# Fitting a helical minibinder to a Nocardioidaceae protein

A lone tryptophan sits in a loop at one end of this binding site. The rest is mostly helical, with leucines set among arginines and glutamates. The target is a putative T7SS secretion signal domain-containing protein from Nocardioidaceae, and the binder is a 63-residue design with two helices.

Target sequence: MYGDTTAIRRRAAELRERAEEIRAEADRLVARTDAIGWLGQAGDALRERVRERAVALRRSASRHEDAADALDRHAREVDHLKHLIDEIERRARRLLDAAEGWASTWLRHFDPPAPGHLGWLHVEVPGL

Starting binder: SYIELLRLIIRLEAKLAQEIAMLAAGAPPEDIRRIMEEIREVIRQMRELIRELEERERREQQQ

Folding the sequences together gives this model.
């Protein structure tokens, strides 16, 4: 069987959960550091640095969502290929079963031409 | 300290970038699981440090 898309889709869901986690942490960081009463230039510098990091974290969350979207798209492509491969395999089995039936019938009832006889040119042999 | 908080945030950013890079490179599932666990631990440490900073600030204002 070609590929297990359940695992791929599970990974995509985990990445989306990570993105929500990251955005919540970014929001929490900004809110908590803004609420701390540390005054002066050092406090202002910390809060500005935390806001800069929050922007970077939100960008990372977006990259995780993009990766999840790519994984879901890939899973849909794999599912489509899996159905095509299943169709091809079923078709091949029907052809092999028909060939086996032909071979069985052919062997029971086939009266082959003598070796070197031109009649061999008209014989349809399974597997050729 | 606040410097430690900034260091943890930067570590989180680095690990998140590593996670994306490993996914793009097709890293084995065990390696992806490991980096996901490491990220969860960094977040836990950040949350604990923030709680400690809030407690310290509250005590200093009461003093």
């Amino acid at each position: 069987m070609y590929g297990d898309t359940t695992a791929i889709r599970r990974r995509a869901a985990e990445l989306r959960e990570r993105a929500e986690e990251i955005r919540a942490e970014a929001d929490r960081l900004v809110a908590r550091t803004d609420a701390i009463g540390w005054l002066g230039q050092a406090g202002d510098a910390l809060r500005e640095r935390v806001r800069e990091r929050a922007v970077a974290l939100r960008r990372s969350a977006s990259r995780h969502e993009d990766a999840a979207d790519a994984l879901d798209r890939h899973a849909r492509e794999v599912d489509h290929l899996k159905h095509l491969i299943d169709e091809i395999e079923r078709r091949a089995r029907r052809l092999l079963d028909a060939a086996e039936g032909w071979a069985s019938t052919w062997l029971r009832h086939f009266d082959p031409p003598a070796p070197g006889h031109l009649g061999w040119l008209h014989v349809e042999v399974p597997g050729l | 300290s606040y410097i430690e908080l900034l260091r943890l945030i930067i570590r989180l950013e680095a690990k998140l970038a590593q996670e994306i890079a490993m996914l793009a490179a097709g890293a084995p599932p065990e390696d992806i699981r490991r980096i996901m666990e490491e990220i969860r631990e960094v977040i836990r440490q950040m949350r604990e440090l923030i709680r400690e900073l809030e407690e310290r600030e509250r005590r200093e204002q009461q003093q």

All structures and binding effects here are computed, not measured in a laboratory. Each mutant is compared with the parent, meaning the best design so far. Mutations always refer to the binder.

## 1. I43N

Binder I43, in helix 2, rests against target E25. Is there any binding benefit from I43N?

Prediction: None. It is a major liability.

The mutant has no reliable binding pose. Isoleucine can cover the carbon stem of a glutamate, whereas asparagine is polar and less at home in a helix, which may explain the loss.

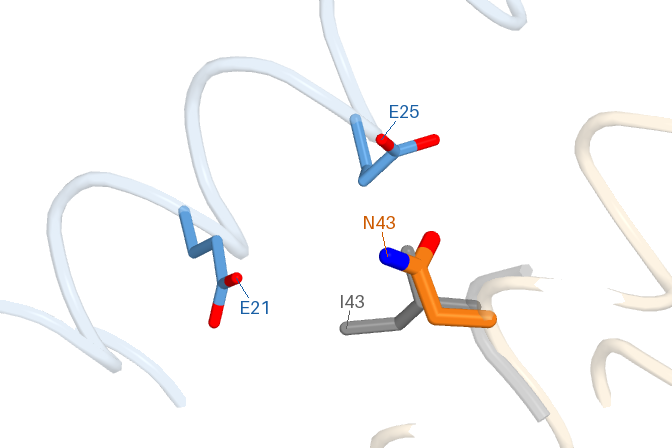
I43N beside target E21 and E25, with the old side chain gray, the new one orange and target residues blue. Only one of the repeated predictions is pictured each time, with dashes for its possible hydrogen bonds; a bond that most other predictions lack is treated as absent in the text.

## 2. M46W

Binder M46, one turn further along, touches target L29. If we make M46W, do we lose affinity?

Prediction: Yes, affinity falls sharply.

No dependable complex emerges. Both residues are hydrophobic, so shape is the likely problem: methionine bends to fit, while tryptophan's rigid rings need more room.

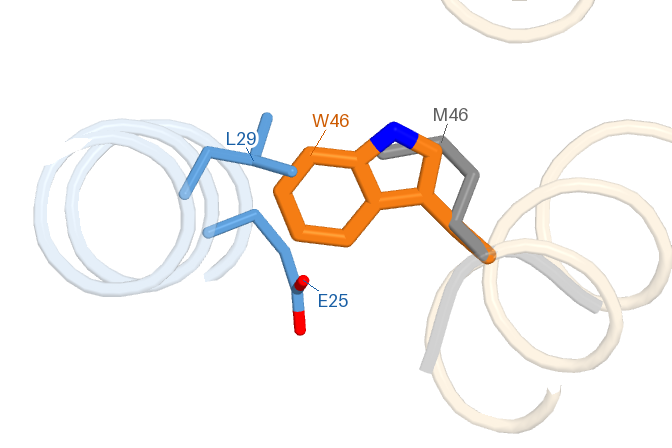
M46W with target E25 and L29.

## 3. M36V

Binder M36, in helix 2, lies against target E14 and has a backbone hydrogen bond with target R18. Does M36V cost us anything in binding?

Prediction: No, it gains a great deal, and this mutant becomes the parent.

V36 gives up those interactions and nestles against R18. Along helix 1, binder L6, I9 and L12 pick up target V50, L57 and I22, respectively. The smaller side chain may let the whole binder settle closer.

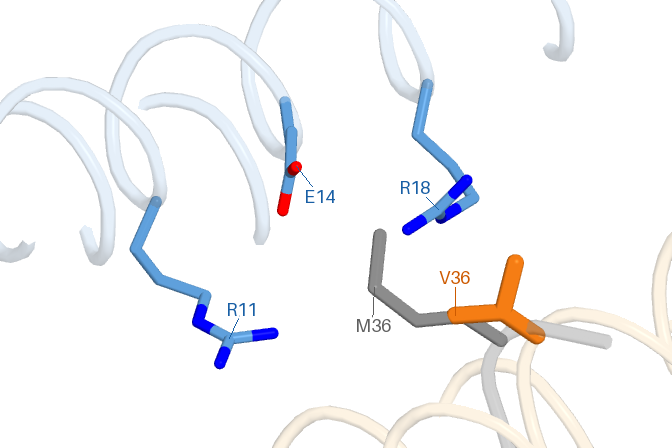
M36V with target R11, E14 and R18.

## 4. I20V

Binder I20, in helix 1, leans on target H64. Does I20V bring any binding benefit?

Prediction: None. Binding weakens.

Valine still reaches H64, but binder L12 loses target I22 and binder I39 loses target R18. Removing one carbon may shift how the helices sit, though the contacts give no clear cause.

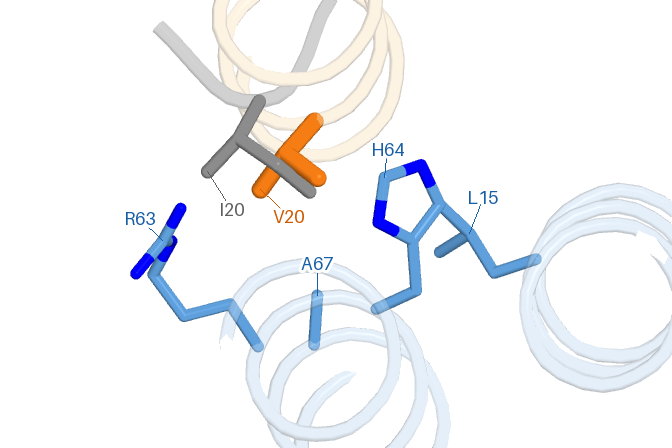
I20V with target L15, R63, H64 and A67.

## 5. L12Q

Binder L12, midway along helix 1, touches target I22 and L57. If we make L12Q, do we lose affinity?

Prediction: Yes, and heavily.

The mutant cannot be placed with confidence. Glutamine is near leucine in size, but these hydrocarbon neighbors offer its amide no hydrogen bonds, so burying it is probably costly.

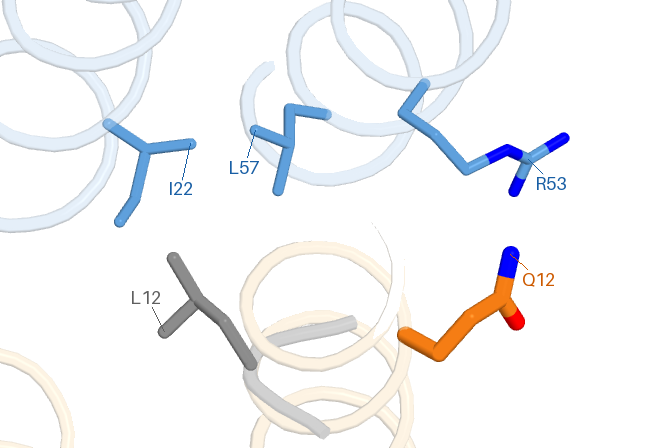
L12Q with target I22, R53 and L57.

## 6. E19L

Binder E19, in helix 1, lies against target R18, forms a salt bridge with it and hydrogen-bonds to target H64. Does E19L cost us any binding?

Prediction: Yes, much of it is lost.

No convincing pose remains. Leucine can make neither polar interaction, which suggests that the carboxylate helps hold the binder in register.

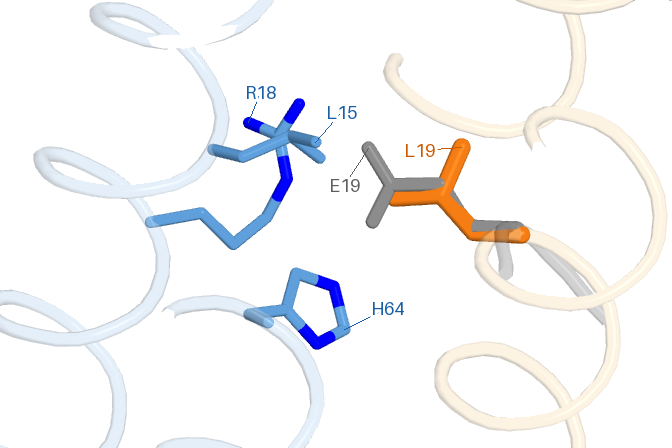
E19L with target L15, R18 and H64.

## 7. E13Q

Binder E13, in helix 1, forms a salt bridge with target R53 and touches target L57. Is anything gained from E13Q?

Prediction: Nothing. It is a serious liability.

The binder adopts a different pose, where Q13 hydrogen-bonds to target E89, W120 and the backbone of G116. Glutamine keeps glutamate's shape without its charge, so attraction to R53 probably anchors the parent's pose.

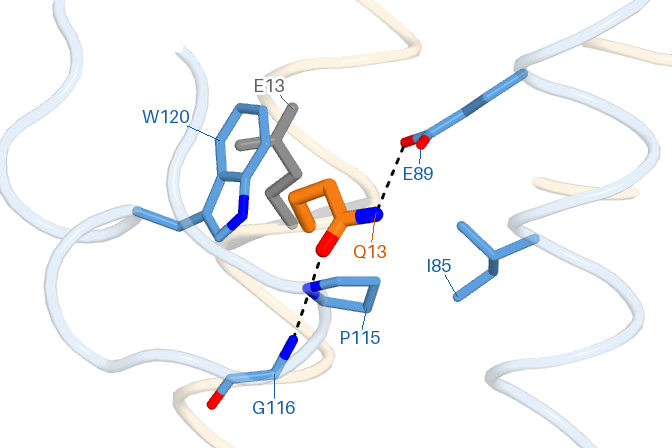
E13Q with target E89, G116 and W120.

## 8. A24L

Binder A24, at the end of helix 1, has no lasting contact with the target. If we make A24L, do we lose affinity?

Prediction: No, we gain it, and A24L joins M36V in the parent.

Leucine reaches target A67 and L71, likely covering a hydrophobic patch too distant for alanine. Binder Y2 gains a hydrogen bond to target W38, and binder I20 meets target R63. The L12 and I39 contacts lost with I20V go here too, so their loss alone need not be harmful.

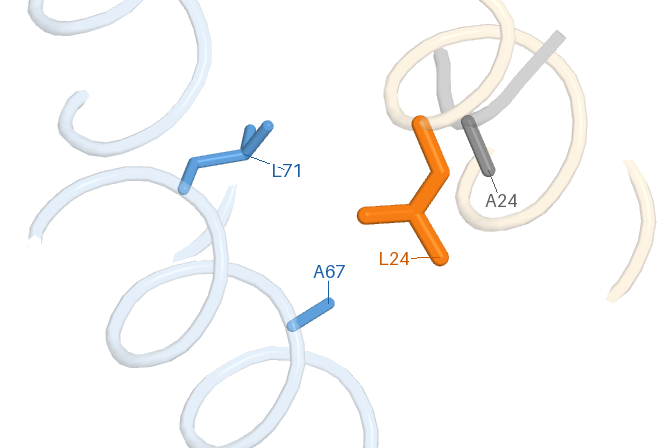
A24L with target A67 and L71.

## 9. E13R+L23E

Binder E13 pairs with target R53, while binder L23, late in helix 1, rests on target R11 and L15. Does E13R+L23E cost us anything in binding?

Prediction: Yes, the loss is large.

The pose changes: R13 forms a salt bridge with target E89 and touches target W120, while E23 hydrogen-bonds to target H74. Repulsion from R53 is a plausible cause, consistent with E13Q, but a new charge beside target L15 could also contribute.

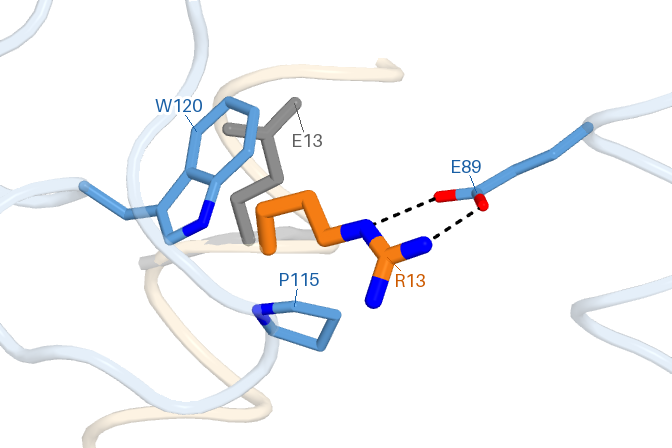
E13R with target E89, P115 and W120.

## 10. L23A+E57A

Binder L23 sits on target R11 and L15. At the opposite end of the interface, binder E57 touches target I36 in the loop. Is there any benefit from L23A+E57A?

Prediction: Yes, binding improves, and both mutations enter the parent.

A23 keeps both neighbors, and A57 now meets target W38. Binder E19 gains target L15 and binder I32 touches target R11, although binder Y2 loses its hydrogen bond and binder L6 leaves target V50. Small, helix-friendly alanines may permit a closer approach, but neither can be credited separately.

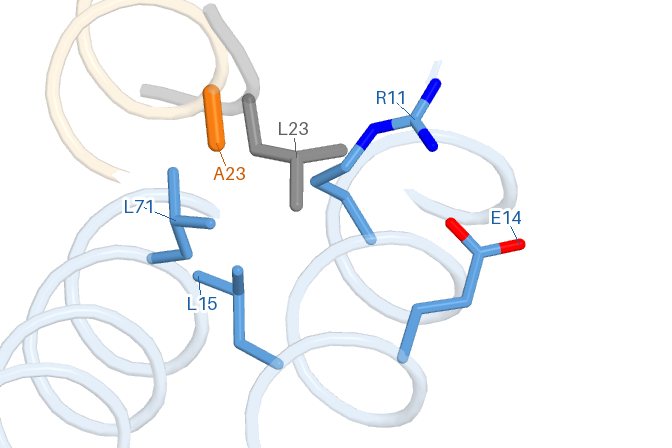
L23A with target R11, E14, L15 and L71.

## 11. E13V+R56F

Binder E13 still pairs with target R53, and binder R56, late in helix 2, lies against target W38. If we make E13V+R56F, do we lose affinity?

Prediction: Yes, it drops steeply.

The binder finds no trustworthy pose. Valine cannot form the salt bridge, which fits the other substitutions at position 13. The effect of F56 remains unknown.

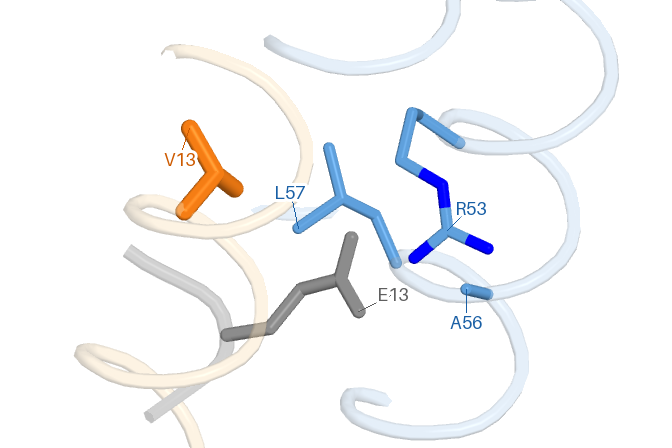
E13V with target R53, A56 and L57.

## 12. Y2F+I20S

Binder Y2, at the start of helix 1, touches target W38 and L46, while binder I20 touches target R63 and H64. Does Y2F+I20S cost us binding?

Prediction: No real cost; binding holds. The parent stays.

F2 keeps both partners and adds target V50, whereas S20 only grazes target L15, H64 and A67. Binder L16 and E19 gain packing with target S60 and H64, respectively. Gains may offset a loss at position 20, or this parent may depend little on isoleucine there.

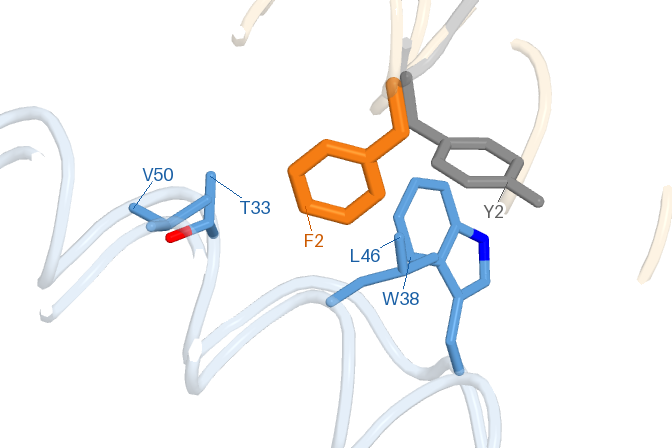
Y2F with target T33, W38, L46 and V50.

## 13. R56E

Binder R56 rests against the ring of target W38. Is there any binding benefit from R56E?

Prediction: No benefit, no harm. The parent keeps R56.

E56 makes no persistent contact. Arginine often interacts well with aromatic rings, but this peripheral pairing appears dispensable, even with the charge reversed.

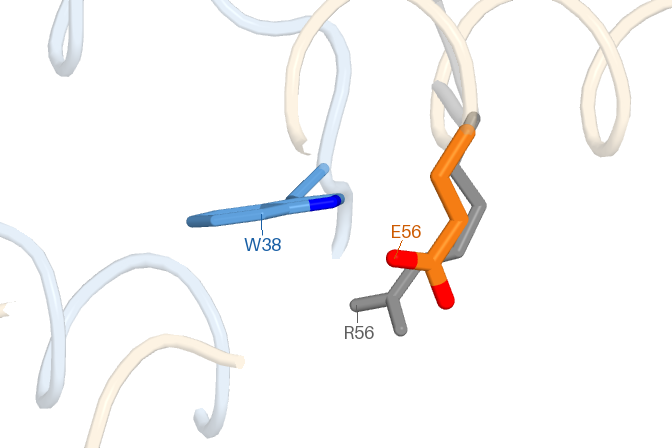
R56E beside target W38.

## 14. E19D

Binder E19 touches target L15 and has its polar links to target R18 and H64. If we make E19D, do we lose affinity?

Prediction: Yes, affinity falls.

Aspartate keeps the salt bridge and hydrogen bond but misses L15. Binder L16 and V36 both lose contact with R18, and binder R40 is no longer near that like charge. The shorter acid may hold R18 in a position less suited to packing. Charge seems to matter most, since E19L fares worse against its parent, but reach counts too.

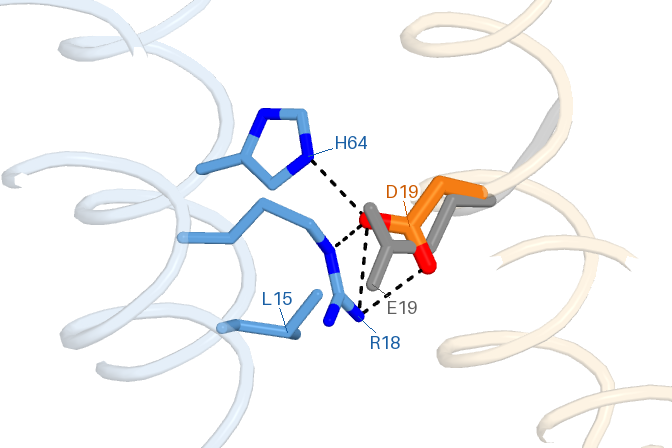
E19D with target L15, R18 and H64.

## 15. L6F+L24K

In helix 1, binder L6 touches target R49, and binder L24 covers target A67 and L71. Does L6F+L24K cost us anything?

Prediction: No, binding is about level. Neither mutation is kept.

F6 spreads across target R49, V50 and R53. K24 retains A67 but loses L71, and binder L53 and A57 part from target W38. The ring's wider coverage may balance these losses.

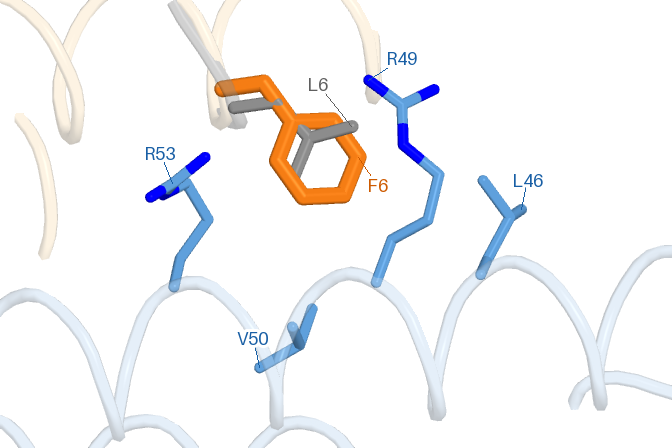
L6F with target L46, R49, V50 and R53.

## 16. L5H+L53Y

Binder L5, in helix 1, meets target L29, and binder L53, in helix 2, meets target W38. Does L5H+L53Y offer any binding benefit?

Prediction: None. The pair is a severe liability.

H5 merely brushes target L29, T33, L46 and V50, while Y53 stays against W38. A polar histidine probably suits that mostly hydrophobic surface poorly, though the bulkier tyrosine may share the blame.

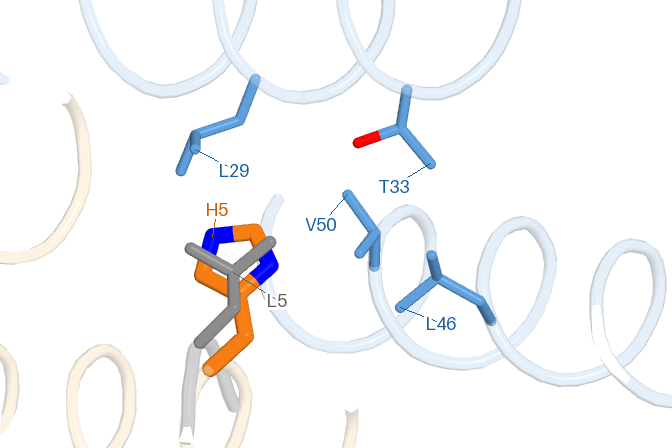
L5H with target L29, T33, L46 and V50.

## 17. E19P+I20A

Binder E19 engages target L15, R18 and H64, and its neighbor I20 touches target R63 and H64. If we make E19P+I20A, do we lose affinity?

Prediction: Yes, by a wide margin.

The binder takes another pose, with P19 against target I8 and A20 skimming target D4, A7 and I8. Proline removes the carboxylate and tends to break helices, making it the likelier cause, although the two mutations are not separated.

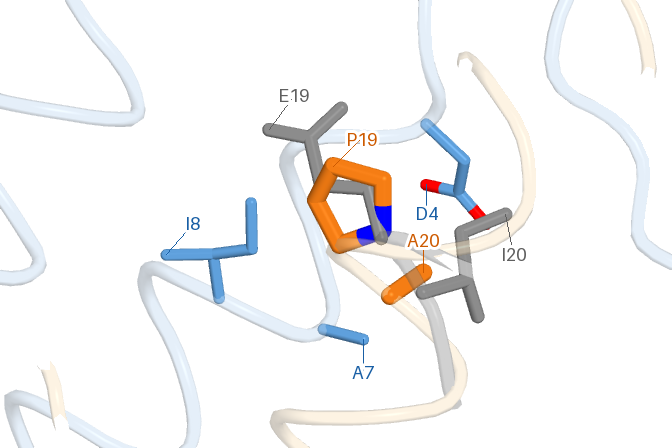
E19P+I20A with target D4, A7 and I8.

## What this target wants

The best design comes from mutant 10 and carries L23A+A24L+M36V+E57A. It has a confidently modelled interface and is predicted to bind far better than the starting design.

Final binder: SYIELLRLIIRLEAKLAQEIAMALAGAPPEDIRRIVEEIREVIRQMRELIRELEERARREQQQ

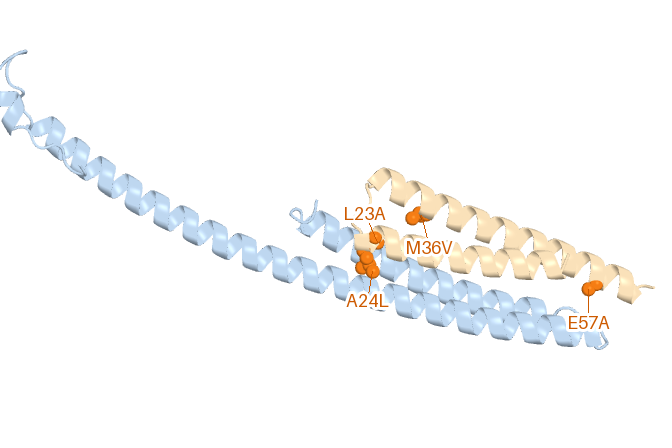
The final complex, with the target pale blue, the binder pale orange and side chains that differ from the start as orange spheres.

The predictions favor glutamates at binder positions 13 and 19, the first facing target R53 and the second target R18 and H64. Around them, they favor aliphatic side chains: binder L12 on target L57, I43 on target E25 and L24 on target A67 and L71. Binder I9, L16 and I50 add packing, and binder R47 and E54 form salt bridges with target E25 and R32, though none of these positions is tested.

Compact residues are favored elsewhere: valine at binder position 36, beside target R18, and alanines at 23 and 57 as a pair. Position 56 looks permissive, and phenylalanine at 2 or 6 is tolerated in the combinations tried.

The predictions argue against removing either glutamate's charge, shortening E19 or I20 on its own, putting an amide at 12 or 43, placing tryptophan at 46, combining H5 with Y53, or introducing proline into helix 1.